Tuning a minibinder for Carnobacterium adenosine deaminase

The starting design is a 93-residue minibinder that meets its target, adenosine deaminase from Carnobacterium, with two helices. All structures and binding outcomes here come from computation, and none has been measured.

Target sequence: MLEQKVVEKLPKVELHCHLDGSVSRKTIRKIAEAQDYSLPESEAELRKLVQAGDECQSLLEYIGKFDTVLDCLQVEEAITEAAYDLIGDVKKENVTYIEVRFAPMLSTHKGLSADQVVQATLNGLKKGEADFGVTSRAILCMMRHHDNQKNHEIIELTKEYLGQGVVGIDLAGDEAKYPAGDYKSLLKVALEYNLPITLHAGECGCAGNVRESIDMGATRIGHGIALKDDPEILAYCIENGITVEMCPNSNLQTKTVTEWSDYPYLKFKDAGLKISLNTDNRTITDTNLTKEFMTLDNLYQIGYAGMQELTENGIKASFVDEQTKKALLQTVKTAYQEVR

Starting binder: RERRERRQEWRRQLRFYLREFLRELEENGEDGDLSPEELFKMFKKYLKSKGFDVSGVTDDDDDDGDDDDDVFTLNDFKEMLEFVDFSSYFLFF

Modelled complex:
């Protein structure tokens, strides 16, 4: 139903994209060379080092694919270059709006402050937006295993940079070990600051984490796969107007879902849940939004109408301002009239 | 350049094994309050059990000034634990 070359040119939006998982191999070589960081000369060996392949057998192995890029994202210039190049990469498939998420504390191992990491990222996004015409915003991630002091600093930075390129806050990490309820006091502060909240939930934990995330103020849920097994909490999401940020190829590679027959896209769509389509980690998973749409069309025959619905859902759920949302929606409506 | 590449590859392999080790500790219920020193000794045994060459892995922080800058010490282990953030879940019980 969908033709890949047409899909590549249609306007798309992305809400769930991790910076450190989405630095291209080309950019990894560039920032590594600038730091005298050695990489395999073979592209096949570099791919094995920084991307999950069919041979990836676990979430732990998948997470290990971040190590090389994180080693290289410990200085401001590398962080800025990575953010800038990501915006250029997404322009190639006509992404018109992206929210790029990152955990500042993962880039402080060589002396950068979290504030310096945020500034370097925003500098890259702003230059990328200016040069490539992609509206680009940032989401700051707390990490579940970090102590309250570190996570509180992320809340304060999100407040400080709100309106300066940062549009919201997230919580990432091992959901099964660190359930959402452990973060109630932190999220209460985020609510007092009126920060837009999206939370990873229902990826490797139970649907109860999704419920608690909503009760703590999240309006979007990252992944939300566990909802497939809990009709009551699924209905709660729909009642509260929640959008899930689905990342199909990532979920298969991390074994969050072991088979496509268990993937809950149709269940969620038919129930009336709002869905946005995302890559999670463009480089690690070796994917992009075009591939994600082609995957859904191959499985479910979503067509251009389905692609338009997913794209408009993403815009409506985005944390960008209402004037920008209106412009993005008009671009989508115009473009899809020309292909339908 | 070539020596630096081998050192970086060796340390990447150490990170891979460290994550596997920490995961196995949690799965076996051995994830109690262990000191970094205890974890390091257990990690060395784990590496040997996997056939990894541990000749460069030492308990000593002693710097005697010889040509062993490829040595992996307890302090290197502590730094690596902090770097592998996802694996750190299994150490904070």

On the binder's first helix, E5, Q8 and R12 lie near target S38, R15 and R19 form salt bridges with target D71 and D67, and R23 rests against target L60. On the third helix, F83 covers target L70 and H109, D85 meets target H145, F86 leans on target I63, and Y89 reaches target K177.

Each trial makes replacements in the current lead, the best design so far, and is compared with it. Residues belong to the binder unless marked as the target's.

1. What does R4K/Q8N do at the start of the first helix? Prediction: computed binding goes up. R4 only grazes the target, whereas K4 forms a salt bridge with target D36. The shorter N8 keeps Q8's hydrogen bond to the backbone of target S38 but loses its packing. The binder also repositions, bringing E20 against target L60 and taking F86 off target I63. The new charge pair may help, though its effect is not isolated. This becomes the current lead.

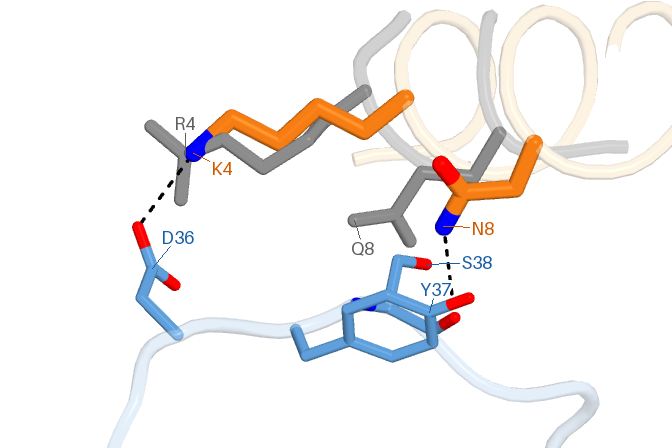
R4K and Q8N beside target D36, Y37 and S38, with old side chains in gray, new ones in orange and target residues in blue. These views use one predicted model apiece and draw its polar contacts as dashes; only those that persist from model to model count as bonds in the text.

2. How does R12K/Y89K fare? Prediction: binding is much weaker. In the lead, R12 lies against target L49, and Y89, on the third helix, brushes target H145 and G173. With the lysines, the binder cannot be placed reliably. Keeping a positive charge at position 12 is not enough to preserve this design, and the lead stands.

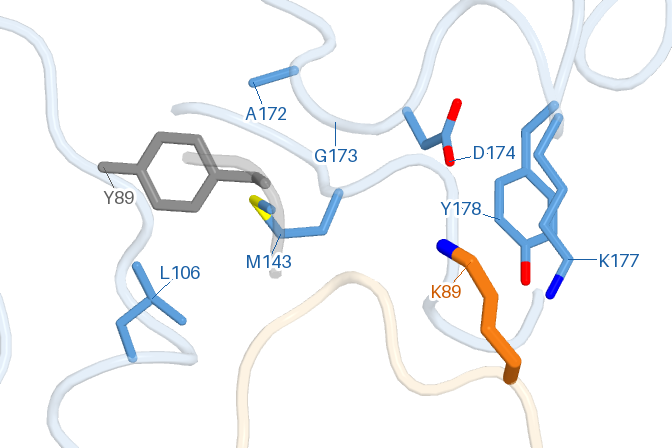
Y89K, laid onto the earlier design's pose, near target L106, M143, A172 and K177.

3. What about R12A/Y89Q at the same positions? Prediction: computed binding drops sharply. Alanine removes most of the side chain that meets target L49, glutamine replaces the aromatic ring, and the placement is again uncertain. Arginine's reach, tyrosine's ring or both may matter, but their modest contacts do not explain so large a loss. Neither replacement is kept.

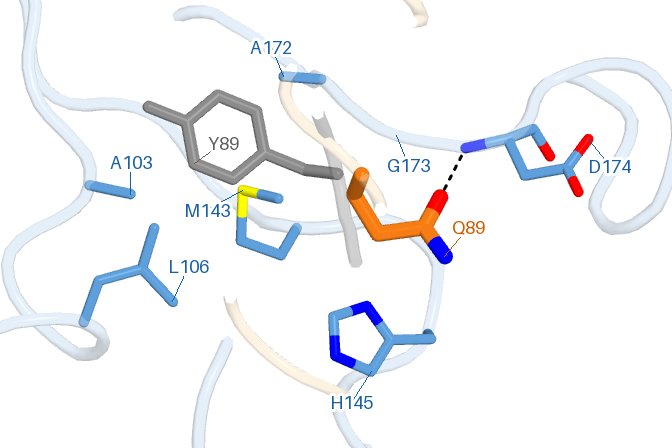
Y89Q among target A103, L106, M143 and H145.

4. What happens with L91A/F93H at the binder's tail? Prediction: binding is about the same. L91 skims target L59, while F93 nestles against target Y62 and T254 and makes backbone hydrogen bonds to target E203 and H223. Neither new residue holds a consistent contact, which suggests that this lead depends little on its tail. The lead stays.

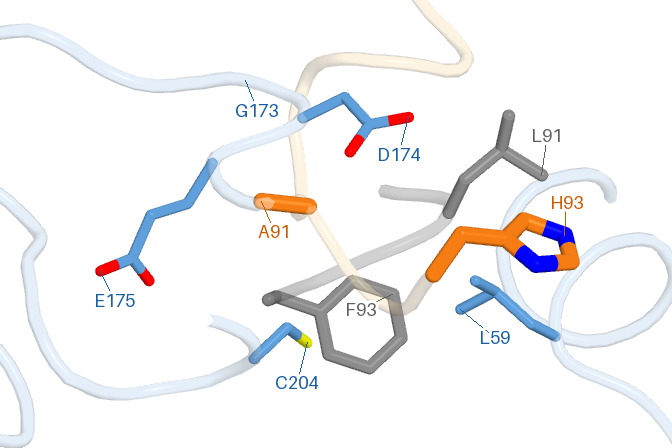
L91A and F93H near target L59, D174 and C204, with the old binder laid onto the new pose.

5. How does the first helix respond to K4S/R15N? Prediction: computed binding goes down. K4 and R15 pair with target D36 and D71, and short, neutral side chains cannot form those salt bridges. The variant has no dependable pose, plausibly because these charges help to position the helix. It is set aside.

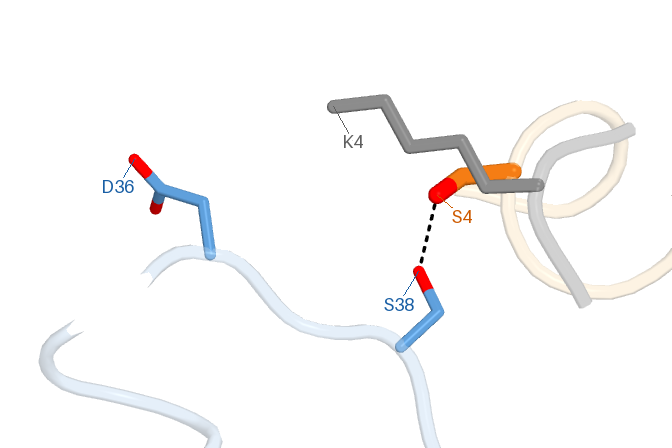
K4S beside target D36 and S38.

6. What comes of D85S/F92I? Prediction: computed binding holds level. S85 gives up the contact that D85 makes with target H145. In the tail, F92 lies against target L59, whereas the branched I92 meets target Y62 and F66. F86 also gains contact with target H109. These gains and losses may cancel, and the lead is unchanged.

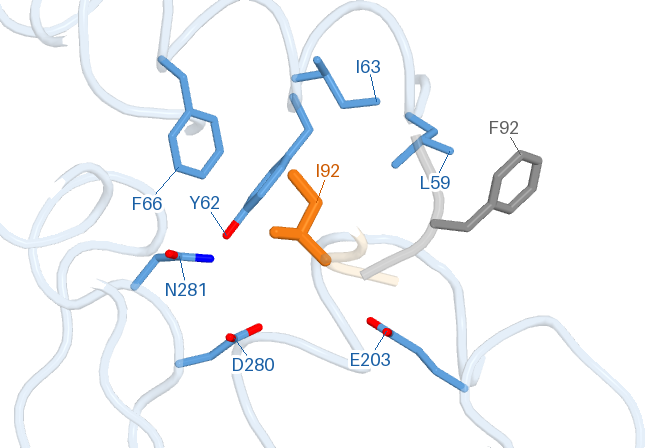
F92I near target L59, Y62 and F66, with the old binder laid onto the new pose.

7. What does F86D/F93H do to the third helix and tail? Prediction: binding is much stronger. F86 merely rests against target H146, but D86 hydrogen bonds to target H109, H145 and H146. A carboxylate can accept hydrogen bonds from histidines, which probably suits this patch. H93 keeps the backbone bond to target H223, touches target H18 and F66, and hydrogen bonds to target N281. Y89 gains a hydrogen bond to target H18 as well. F93H brought no gain alongside L91A, which points toward D86, although the two replacements may work together. Both enter the current lead.

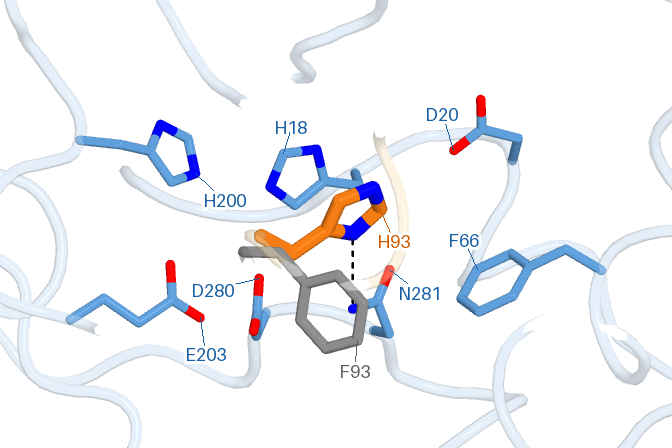
F93H among target H18, F66, D280 and N281.

8. What follows from reversing charges with K4E/R15E? Prediction: computed binding falls steeply. The lead's salt bridges to target D36 and D71 are no longer possible, and no reliable placement emerges. Glutamates facing aspartates would be expected to repel. Together with trial 5, this suggests that at least one of these positions needs a positive charge. K4 and R15 stay.

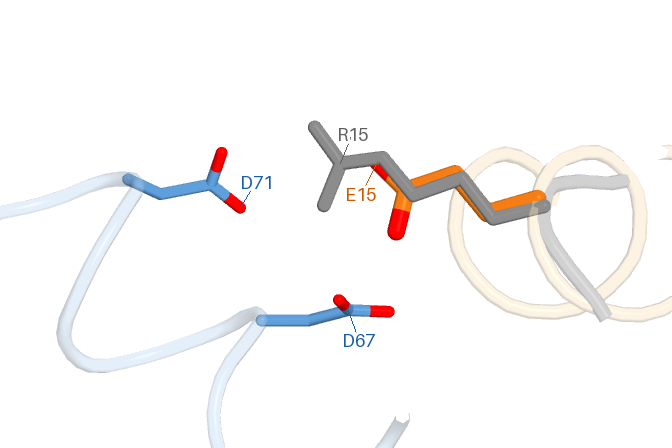
R15E, laid onto the earlier design's pose, beside target D67 and D71.

9. How does E5L/R23M play out on the first helix? Prediction: binding is stronger. E5 only skirts target S38, L39 and P40, while L5 settles against them. M23 retains R23's contact with target L60. Uncharged, oily side chains plausibly fit these leucine and proline surfaces better. Elsewhere, R12 reaches target D67, D85 hydrogen bonds to target H145, and H93 leaves target N281 and gains a backbone bond to target H16. The pair is carried forward in the current lead.

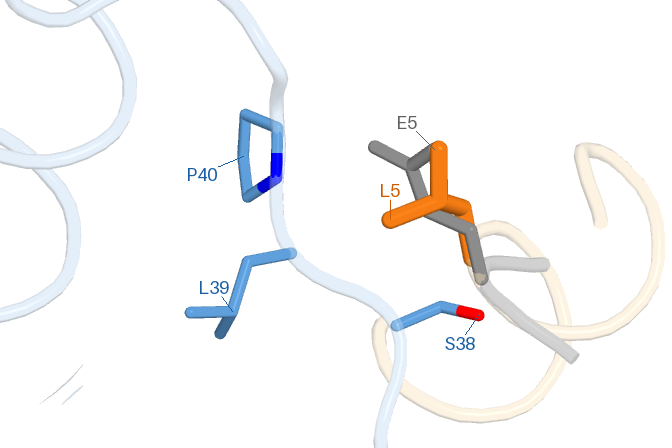
E5L beside target S38, L39 and P40.

10. What is the effect of R1S/N28R? Prediction: computed binding hardly moves. At the binder's tip, S1 makes a backbone hydrogen bond to target S38, which R1 only brushes. Position 28, on the first helix, has no lasting target contact with either side chain. Added contacts elsewhere, including F90 with target L70, bring no net benefit, so the lead remains.

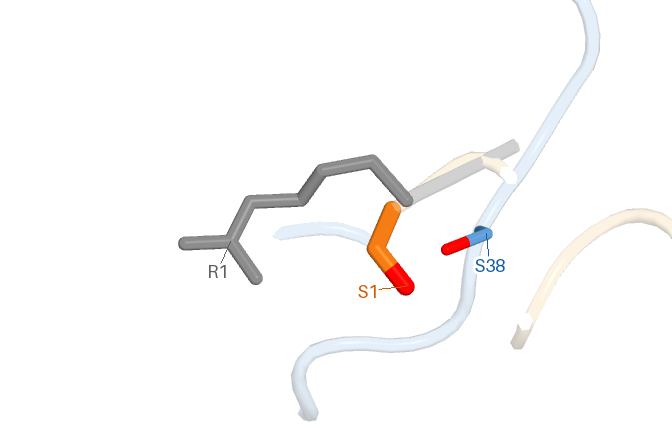
R1S next to target S38.

11. What about D63G/M80I, away from the interface? Prediction: binding is weaker. Neither loop position 63 nor third-helix position 80 engages the target consistently, before or after. Yet D85 loses its hydrogen bond to target H145, and H93 loses backbone bonds to target H16 and H18. The effect is presumably indirect, perhaps through how the binder supports its third helix. The variant is dropped.

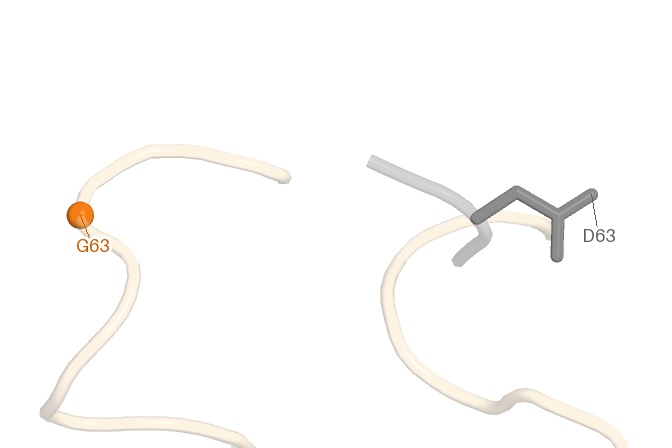
D63G, with the old binder laid onto the new pose and no target residue close enough to draw.

12. Where does R1S/F90H leave the design? Prediction: computed binding is essentially unchanged. S1 again bonds to target S38 through its backbone. On the third helix, F90 sits against target D20, F66 and L106. H90 keeps the contact with target F66 and hydrogen bonds to target D20, but loses target L106. A polar ring may thus trade packing for a hydrogen bond at little cost. The lead is retained.

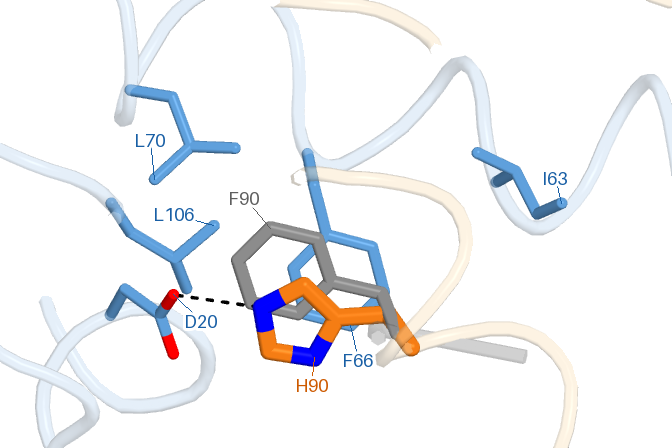
F90H among target D20, F66 and L106.

13. What does R1S/D60E bring? Prediction: binding stays much as it is. The loop replacement lengthens an acidic side chain that remains clear of the target. S1 repeats its backbone bond to target S38, which has now appeared in several variants without an accompanying gain. Neither replacement is adopted.

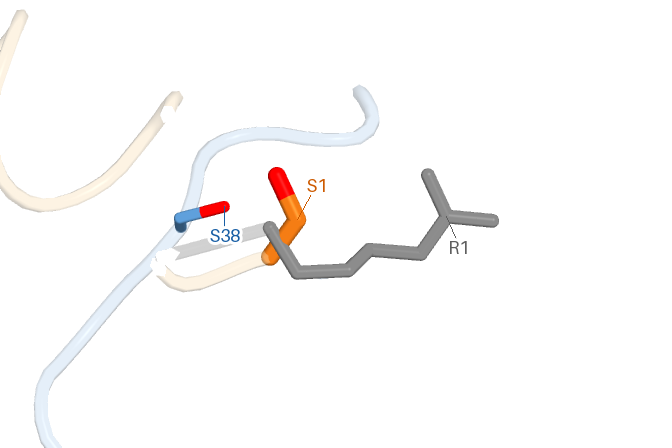
R1S beside target S38.

14. How does L5V/E82L compare? Prediction: computed binding declines. The shorter V5 touches target S38 but no longer reaches target L39 and P40. Position 82, on the third helix, only grazes target H109 either way. The contacts of R12 with target D67 and F92 with target C204 also disappear, as does D85's hydrogen bond. Leucine's extra reach may matter, though E82L could contribute. The lead holds.

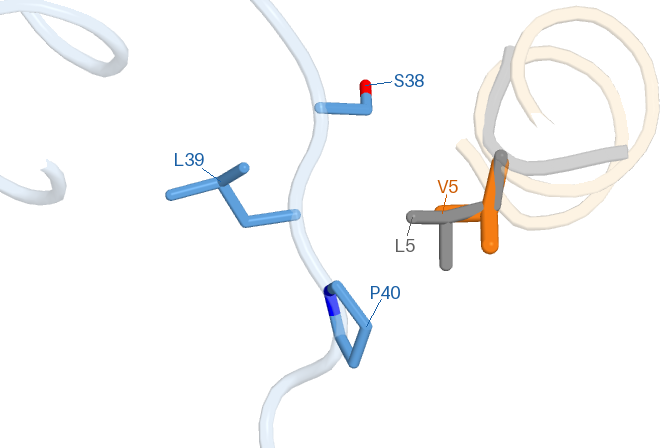
L5V beside target S38, L39 and P40.

15. What happens with E26W/D86I? Prediction: binding is far weaker. On the first helix, W26 still touches target K177 but cannot make E26's salt bridge. The nonpolar I86 loses D86's hydrogen bonds to target H109 and H146. The binder moves, and Y89 loses its hold on target H18 and A103. This fits a preference for acidic groups at these sites, without showing which matters more. E26 and D86 stay.

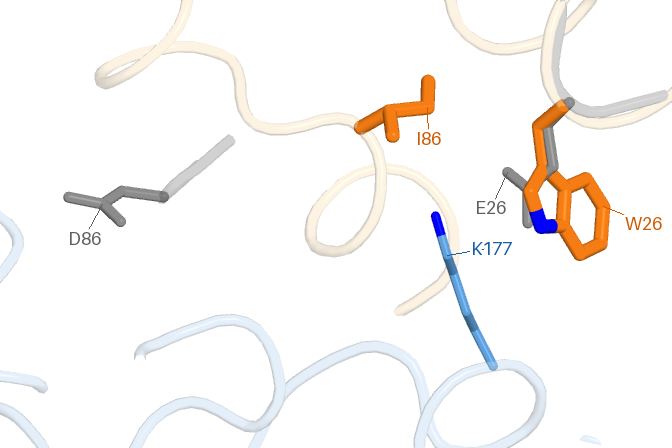
E26W and D86I, with target K177 shown and the old binder laid onto the new pose.

16. What does L5V/L91R do? Prediction: computed binding goes down a long way. V5 loses target L39. In this lead, L91 lies against target L59 and I63, whereas R91 finds no stable partner. Y89 also loses its hydrogen bond to target H18. The drop is larger than with L5V/E82L, suggesting that arginine suits this hydrophobic patch poorly, even though an earlier lead tolerated alanine here. The variant is not kept.

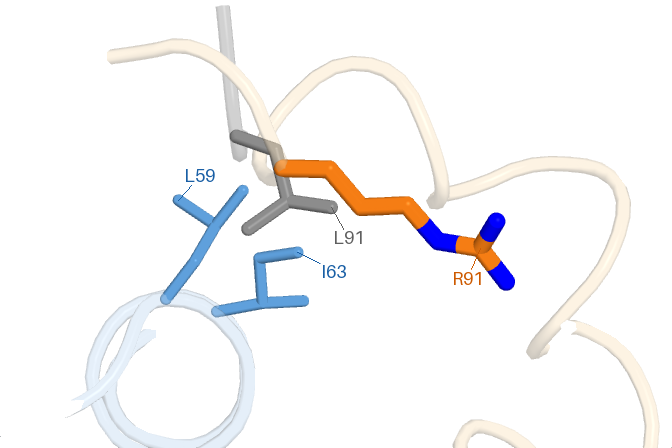
L91R near target L59 and I63.

The best design overall comes from trial 9 and carries R4K/E5L/Q8N/R23M/F86D/F93H. Its predicted binding is much stronger than the starting design's, and its interface is modelled with confidence.

Final binder: RERKLRRNEWRRQLRFYLREFLMELEENGEDGDLSPEELFKMFKKYLKSKGFDVSGVTDDDDDDGDDDDDVFTLNDFKEMLEFVDDSSYFLFH

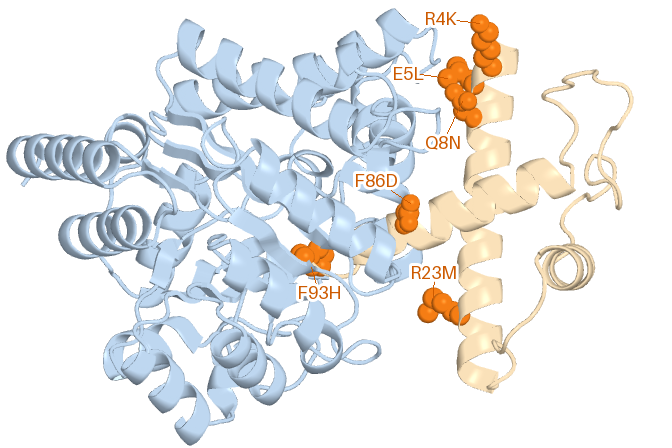
The final complex, with the target in pale blue, the binder in pale orange and side chains that differ from the start as orange spheres.

Along the first helix, the predictions favor complementary charges: K4 facing target D36, R15 and R19 facing target D67 and D71, and E26 facing target K177. They favor leucine at position 5 against target L39 and P40, with M23 against target L60 and the long R12 reaching target L49.

On the third helix and tail, they favor a hydrogen bond acceptor, D86, at target H109 and H146, and an aromatic Y89 that bonds to target H18 while lying against target L106 and M143. Position 90 accepts phenylalanine or histidine, L91 covers target L59 and I63, and H93 hydrogen bonds to target Y62, E203 and nearby histidines.

Since replacements were tested in pairs, these preferences are inferences. The predictions argue against removing or reversing the positive charges at 4 and 15, replacing R12 and Y89 together, shortening L5, making 86 hydrophobic or putting arginine at 91. They also suggest care with residues that never touch the target, which may help hold the interface in shape.